# Replacements in an antibody Fv against a glutaredoxin domain-containing protein

The target is a glutaredoxin domain-containing protein: MKKLVKFEQPGCTPCAMVSNYLKEELNVPHESVDVTVHPEFAAHYELASVPTVLLLEVAKQEDVIGEELGRSIKFNPEELDELVEKLRS

The starting Fv, with heavy (HC) and light (LC) chains each numbered sequentially: VH: EVQLVQSGAEVKKPGSSVKVSCKASGGTFSILTISWVRQAPGQGLEWMGVIFIINGKTNYAQKFQGRVTITADESTSTAYMELSSLRSEDTAVYYCARNQNGNGNWGDLFYWGQGTLVTVSS VL: NFMLTQPHSVSESPGKTVTISCTRSSGSVGRYYYQWYQQRPGSAPTTVIYDDDKRPSGVPDRFSGSIDSSSNSASLTISGLKTEDEADYYCQSHDDSRRILVFGGGTKLTVL

In silico complex, binder last:
Amino acid sequence: MKKLVKFEQPGCTPCAMVSNYLKEELNVPHESVDVTVHPEFAAHYELASVPTVLLLEVAKQEDVIGEELGRSIKFNPEELDELVEKLRS
Amino acid sequence: EVQLVQSGAEVKKPGSSVKVSCKASGGTFSILTISWVRQAPGQGLEWMGVIFIINGKTNYAQKFQGRVTITADESTSTAYMELSSLRSEDTAVYYCARNQNGNGNWGDLFYWGQGTLVTVSS
Amino acid sequence: NFMLTQPHSVSESPGKTVTISCTRSSGSVGRYYYQWYQQRPGSAPTTVIYDDDKRPSGVPDRFSGSIDSSSNSASLTISGLKTEDEADYYCQSHDDSRRILVFGGGTKLTVL
């Protein structure tokens, strides 16, 4: 199953912009993961920065470890649009 | 207080290896990312690689792939960089640098060690 | 992979403003974060700007960072130049492949 996961941290203004865009413009749910609480996931995906949104193929809905199908870095509406198109396809 | 303290200067012969240490204090060592950066005399900064302490995963610049090994010891809060098959052009100051505590950003080198001079000469 | 290109040197008088550019050779500049480091002779680099435009504690607000998509470059601006600002300045960013960090070649700032 496919899902969107947004990796974030406290005090990250672009992280809030991504959440607002996904909710208000694209009307799509996503899971948020705080990399300061879960640095093992940041290391697993080798995240250089936050926000990073991954489109994942996972075995179960609650999983955060899965196959990366795409990623969007920083606040980038064009990349987010592409991820949501893949999610819905 | 955040501090990165590196081992002292070394003089090495061509073909040998060097292992530089970087002891971190201030914050939680297990969640850090530590990069190694070198600077040849009169030259710019050159990134060598990174270690994710939490799982020991490493990533190296292509130029150093096969010669560099970055490791960490959580019990001593110390990272190491070993460079093998040394050549005269490896003469440089070697720095360790870490990200901000707990932000997951290995892409920034927020705090720096004092540097370690490695001289390679016959 | 990509390169970050900086001018080799810049100079300006005390009290004036200088801008140091950092041009990215590939990929949109705004897609990535940029850090700026100051290095005085014989010393380790220190961070003066991180995440494009943020200052660490203790860095004066006369240091600022910005992004210009039209030139595909990041910039460090230092206003009210002081003689202690004379140093080498490096920009740094990451590769879209998420495997490497890249430094610019460095800029020697002279305050005359």

All structures, and all verdicts on whether binding rises, falls or holds, are computed rather than measured.

## HC N59D + LC G30D + LC R31G

With HC N59D + LC G30D + LC R31G, predicted binding is greatly reduced. Originally, HC N59 grazes target E46, the LC G30 backbone hydrogen-bonds to target K74, and LC R31 forms a salt bridge with target E79. The candidate cannot be placed reliably, but losing that bridge and putting an acid beside E46 are both plausible costs.

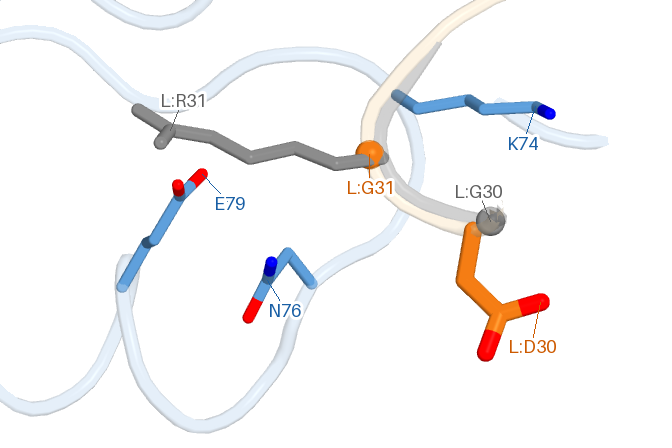
LC R31G and LC G30D overlaid on the earlier pose, with old side chains gray, new ones orange, and target K74, N76 and E79 blue. Here and below, any dashes link polar atoms that lie close in one sampled model; the discussion ignores those that don't recur across predictions.

## HC I54G + LC Y32W

HC I54G + LC Y32W is expected to be a much weaker binder, with no dependable pose. Glycine removes the side chain that rests against helical target residues E40 and A43. LC Y32 bonds to target K74 through its backbone, which tryptophan could in principle preserve, but either replacement may be responsible.

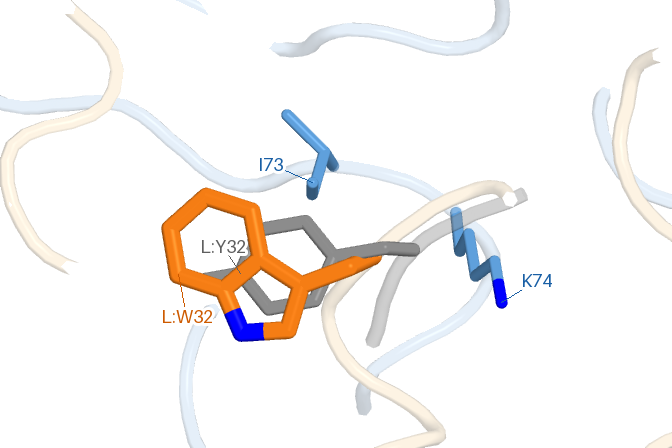
LC Y32W beside target I73 and K74.

## HC G104R

HC G104R reduces predicted binding. The glycine only brushes target A42 and L47, whereas arginine reaches target V35 and V50. Contacts with target E46 also grow, but the backbone hydrogen bond between HC G107 and target A48 is lost. I suspect the loop sits better without a side chain here.

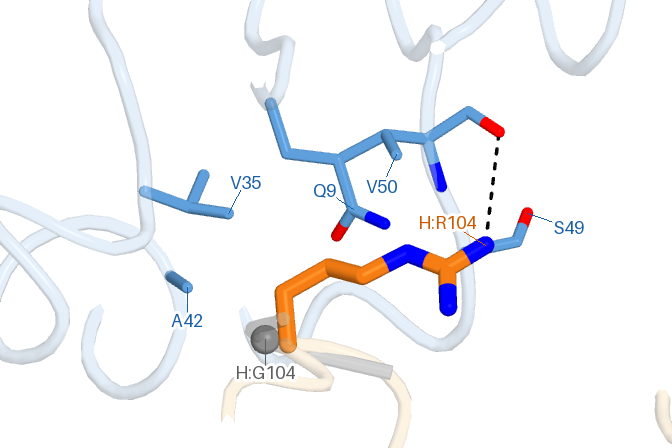
HC G104R among target V35, A42 and V50.

## HC F52L

Predicted binding improves with HC F52L, which is carried forward. In CDR-H2, leucine keeps the ring's contact with target E46 and adds target A43. Hydrogen bonds appear from HC N55 to the A43 backbone, HC N59 to E46, and HC N103 to target Q9. The benefit may therefore come from the surrounding loops resettling as much as from leucine itself.

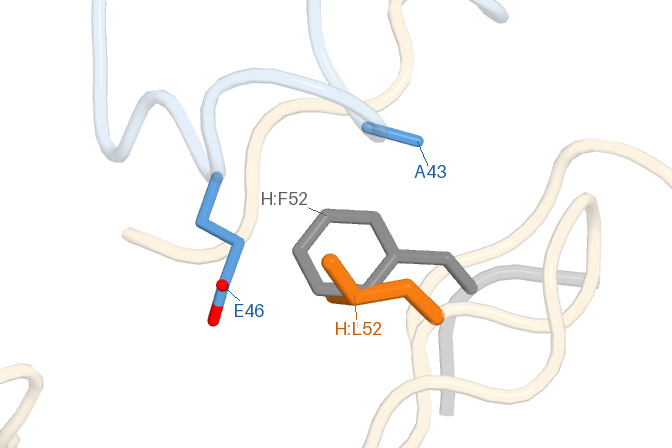
HC F52L against target A43 and E46.

## LC H94E

LC H94E is expected to be a far weaker binder than the best design so far. This CDR-L3 histidine lies against target A48. No convincing complex emerges with glutamate, perhaps because an alanine offers nothing to compensate a partly buried charge.

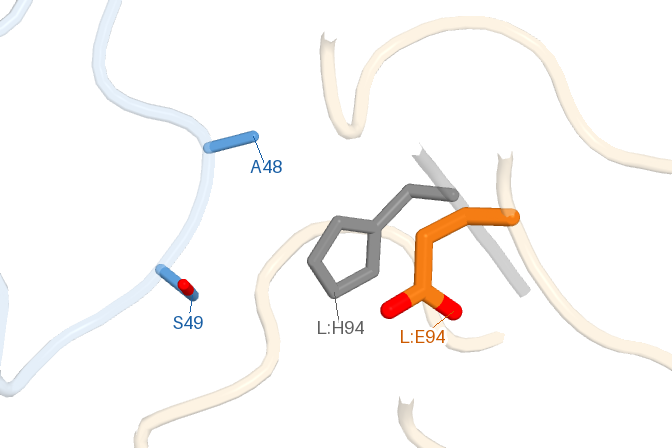
LC H94E near target A48 and S49.

## HC N105L + LC R99T

HC N105L + LC R99T sharply reduces predicted binding and leaves the pose uncertain. HC N105 lies along target A48 and S49, while LC R99 packs and pairs its charge with target E46. Short, neutral threonine cannot supply that salt bridge, although this candidate does not separate the two replacements.

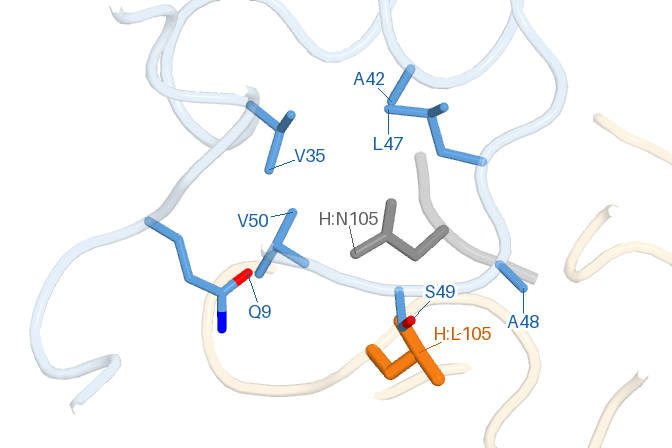
HC N105L overlaid on the earlier pose, near target L47, A48, S49 and V50.

## HC W106Y + LC H94E + LC R99T

A much weaker binder is expected from HC W106Y + LC H94E + LC R99T. HC W106 covers target E46, L47 and A48, part of the same loop that both LC residues touch. The new contacts cannot be assigned. Since LC H94E is damaging alone, we learn little about the tyrosine.

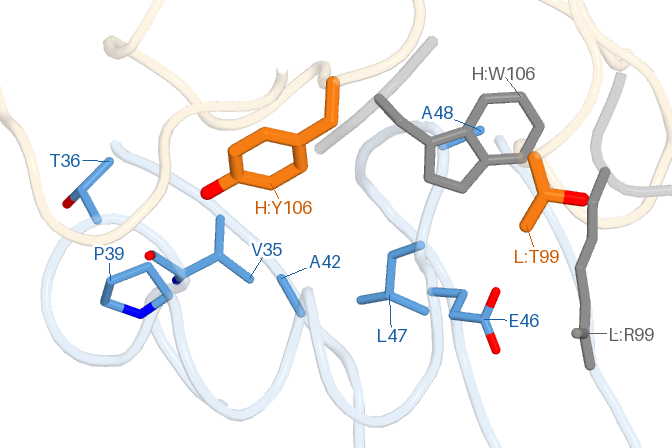
HC W106Y and LC R99T overlaid on the earlier pose, by target E46, L47 and A48.

## HC I54V + HC G107P + LC D96I

Predicted binding falls steeply with HC I54V + HC G107P + LC D96I, and the Fv docks differently. HC position 54 moves from target P39 and E40 to V37. Proline, which lacks an amide hydrogen, loses the backbone bond to target A48 and finds no stable partner. LC position 96 gives up a salt bridge to target R71 and packing against I73, landing by target Q61 and E62. Losing these polar anchors may be what lets the binder shift.

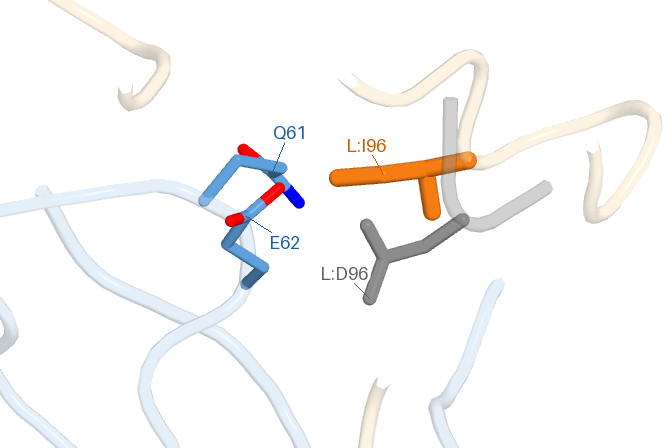
LC D96I near target Q61 and E62, with the old binder overlaid on the new pose.

## HC N101L + HC G104R + HC N105S

The candidate HC N101L + HC G104R + HC N105S is expected to be a far weaker binder. In CDR-H3, N101 skims target Q9, G104 lies lightly on the target surface, and N105 meets target A48 and S49. The arginine, unfavorable alone, probably contributes, but without a trustworthy pose the contacts cannot explain the larger drop.

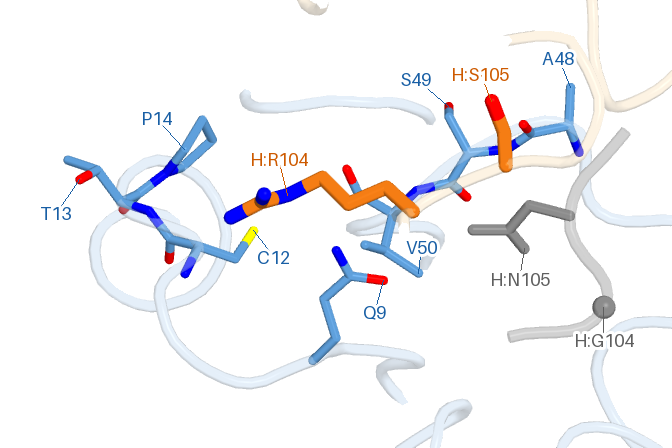
HC G104R and HC N105S overlaid on the earlier pose, near target Q9, P14, A48 and S49.

## LC R99T

LC R99T alone greatly reduces predicted binding, and no reliable placement is found. The arginine's salt bridge and packing with target E46 thus appear central. This replacement could by itself account for the drop in both earlier candidates that contain it.

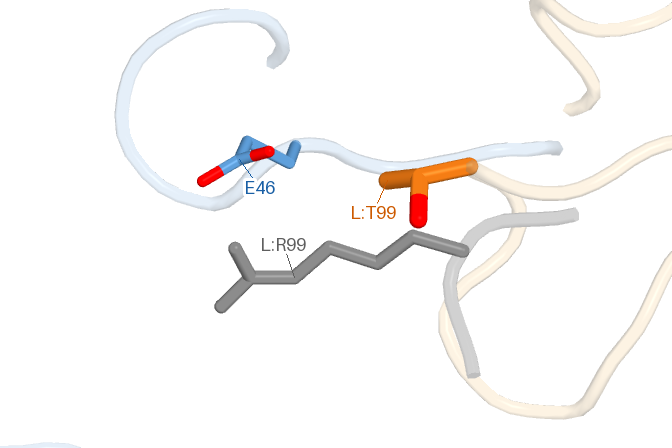
LC R99T overlaid on the earlier pose, beside target E46.

## HC N105L + HC W106Y

HC N105L + HC W106Y is expected to be a stronger binder, and both join HC F52L in the best design so far. Leucine retains target A48 and S49 and extends to hydrophobic L47 and V50. Tyrosine keeps the packing along target E46 to A48 and the backbone bond with L47, though hydrogen bonds to E46 from the tryptophan and HC N59 disappear. Wider nonpolar contact may outweigh those losses, but the credit belongs to the pair. Each has previously appeared only alongside harmful LC replacements.

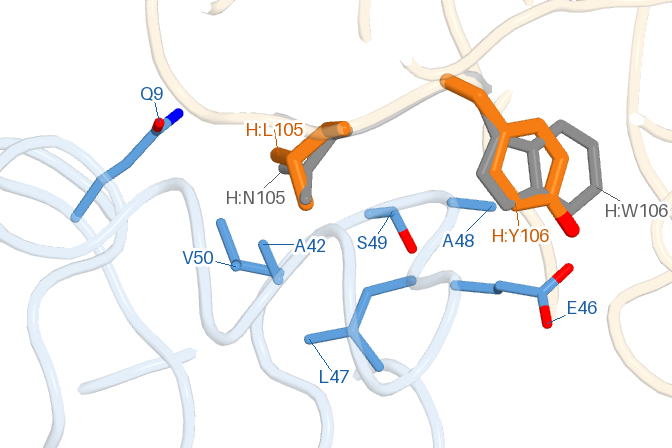
HC N105L and HC W106Y along target E46 to V50.

## HC L52F + LC R99T

With HC L52F + LC R99T, predicted binding is much reduced and the pose becomes unreliable. HC L52 touches target A43 and E46, and LC R99 bridges to E46 while lying near the like charge of target R71. Any relief of that repulsion seems too small to repay the lost salt bridge.

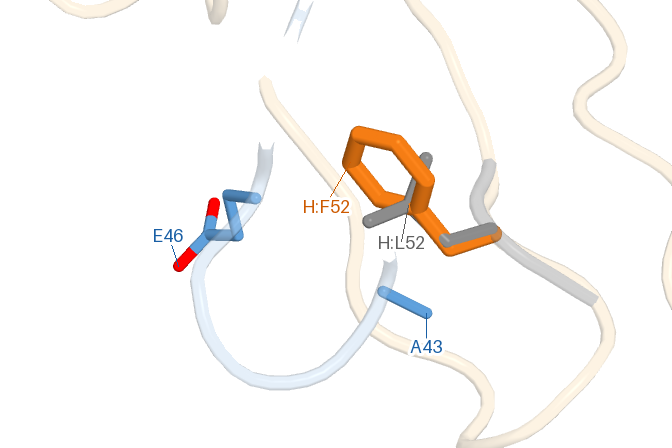
HC L52F overlaid on the earlier pose, by target A43 and E46.

## HC N55L + HC G104W

HC N55L + HC G104W strongly reduces predicted binding. Leucine trades a hydrogen bond to the target A43 backbone for packing against A43 and H44. Tryptophan reaches target T36 and P39, while neighboring HC N103 loses its hold on target V35 and T36. Crowding by the indole and the missing hydrogen bond could both matter.

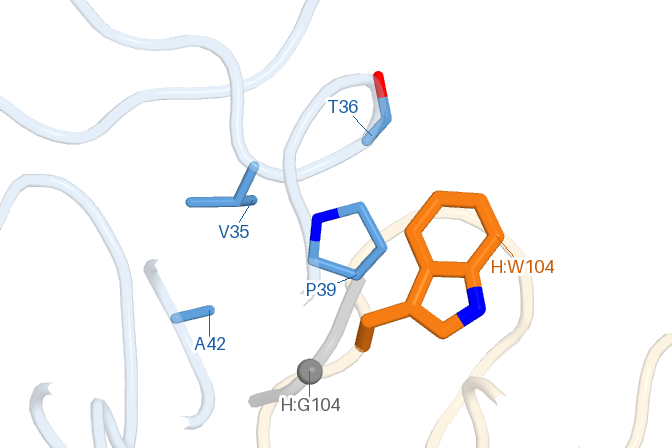
HC G104W among target V35, T36, P39 and A42.

## HC L52F + HC G102E + LC G30S

Predicted binding is improved by HC L52F + HC G102E + LC G30S, and all three are kept. The restored phenylalanine touches target A43 and E46 as leucine does, HC position 102 still only skirts target V35, T36 and P39, and serine preserves the backbone bond to target K74. HC N59 regains its hydrogen bond to E46. Beyond that, the contacts do not explain the gain or single out a replacement.

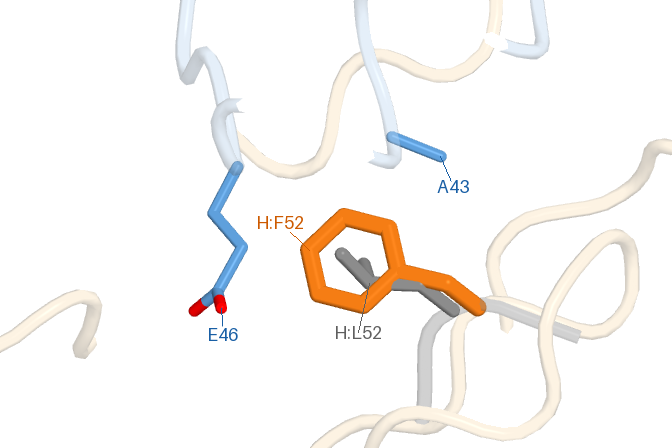
HC L52F next to target A43 and E46.

## HC L105E + LC Y32W

HC L105E + LC Y32W is expected to be a much weaker binder than the best design so far. Glutamate brings charge to where leucine covers target L47 to V50, probably at a desolvation cost. With no credible pose, the fate of the LC Y32 backbone bond to target K74 is unknown, and tryptophan may share the blame.

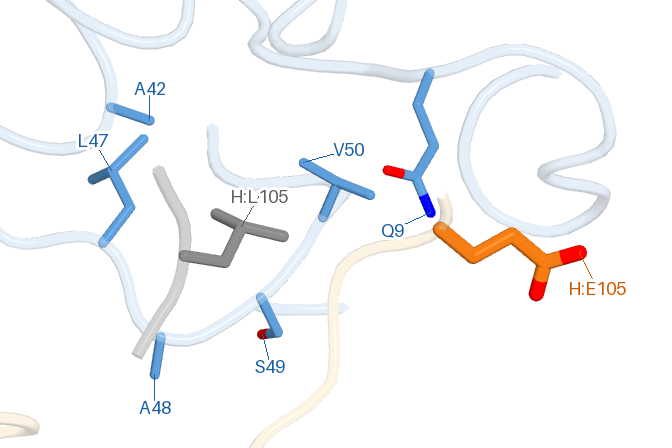
HC L105E overlaid on the earlier pose, facing target L47 to V50.

## HC G104V

HC G104V lowers predicted binding. Valine turns glancing contacts with target P39, A42 and A43 into packing. LC R31 gains target N76 and a salt bridge to target E78, and LC Y32 gains target I73, while HC N103 loses target T36. These mostly added contacts do not explain the decline; the loop may need glycine's backbone freedom.

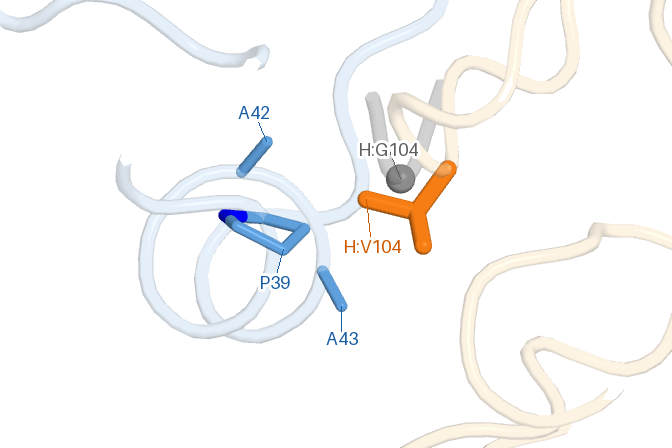
HC G104V against target P39, A42 and A43.

## HC G102E + HC N105L + HC W106Y + LC G30S

The best design overall carries these four replacements, with HC F52 as at the start. It is expected to be a far stronger binder than the starting Fv, and its interface is modelled with confidence.

Its sequence: VH: EVQLVQSGAEVKKPGSSVKVSCKASGGTFSILTISWVRQAPGQGLEWMGVIFIINGKTNYAQKFQGRVTITADESTSTAYMELSSLRSEDTAVYYCARNQNENGLYGDLFYWGQGTLVTVSS VL: NFMLTQPHSVSESPGKTVTISCTRSSGSVSRYYYQWYQQRPGSAPTTVIYDDDKRPSGVPDRFSGSIDSSSNSASLTISGLKTEDEADYYCQSHDDSRRILVFGGGTKLTVL

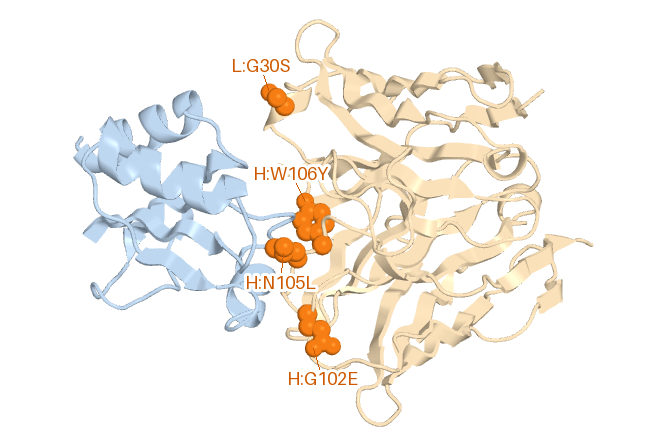
The whole final complex, with the target pale blue, the binder pale orange, and side chains that differ from the start as orange spheres.

## What this target wants

The predictions favor a binder built around the target loop from E46 to V50. Target E46 is met by positive side chains at LC R99 and HC K57 and a neutral hydrogen-bond donor at HC N59. The rest of that loop suits leucine at HC 105 together with tyrosine at HC 106, supported by the HC G107 backbone, LC Y33 and LC H94.

On one flank, hydrophobic HC I31, I54 and either phenylalanine or leucine at HC 52 cover target P39, E40 and A43. On the other, complementary charges pair LC D52 with target K74, LC D96 with target R71, and LC R31 with target E79.

The predictions most clearly disfavor losing LC R99, putting glutamate at LC 94, or enlarging HC G104, even when that adds packing. On the weaker evidence of combined replacements, they also argue against an acid at HC 105, glycine at HC 54 and proline at HC 107.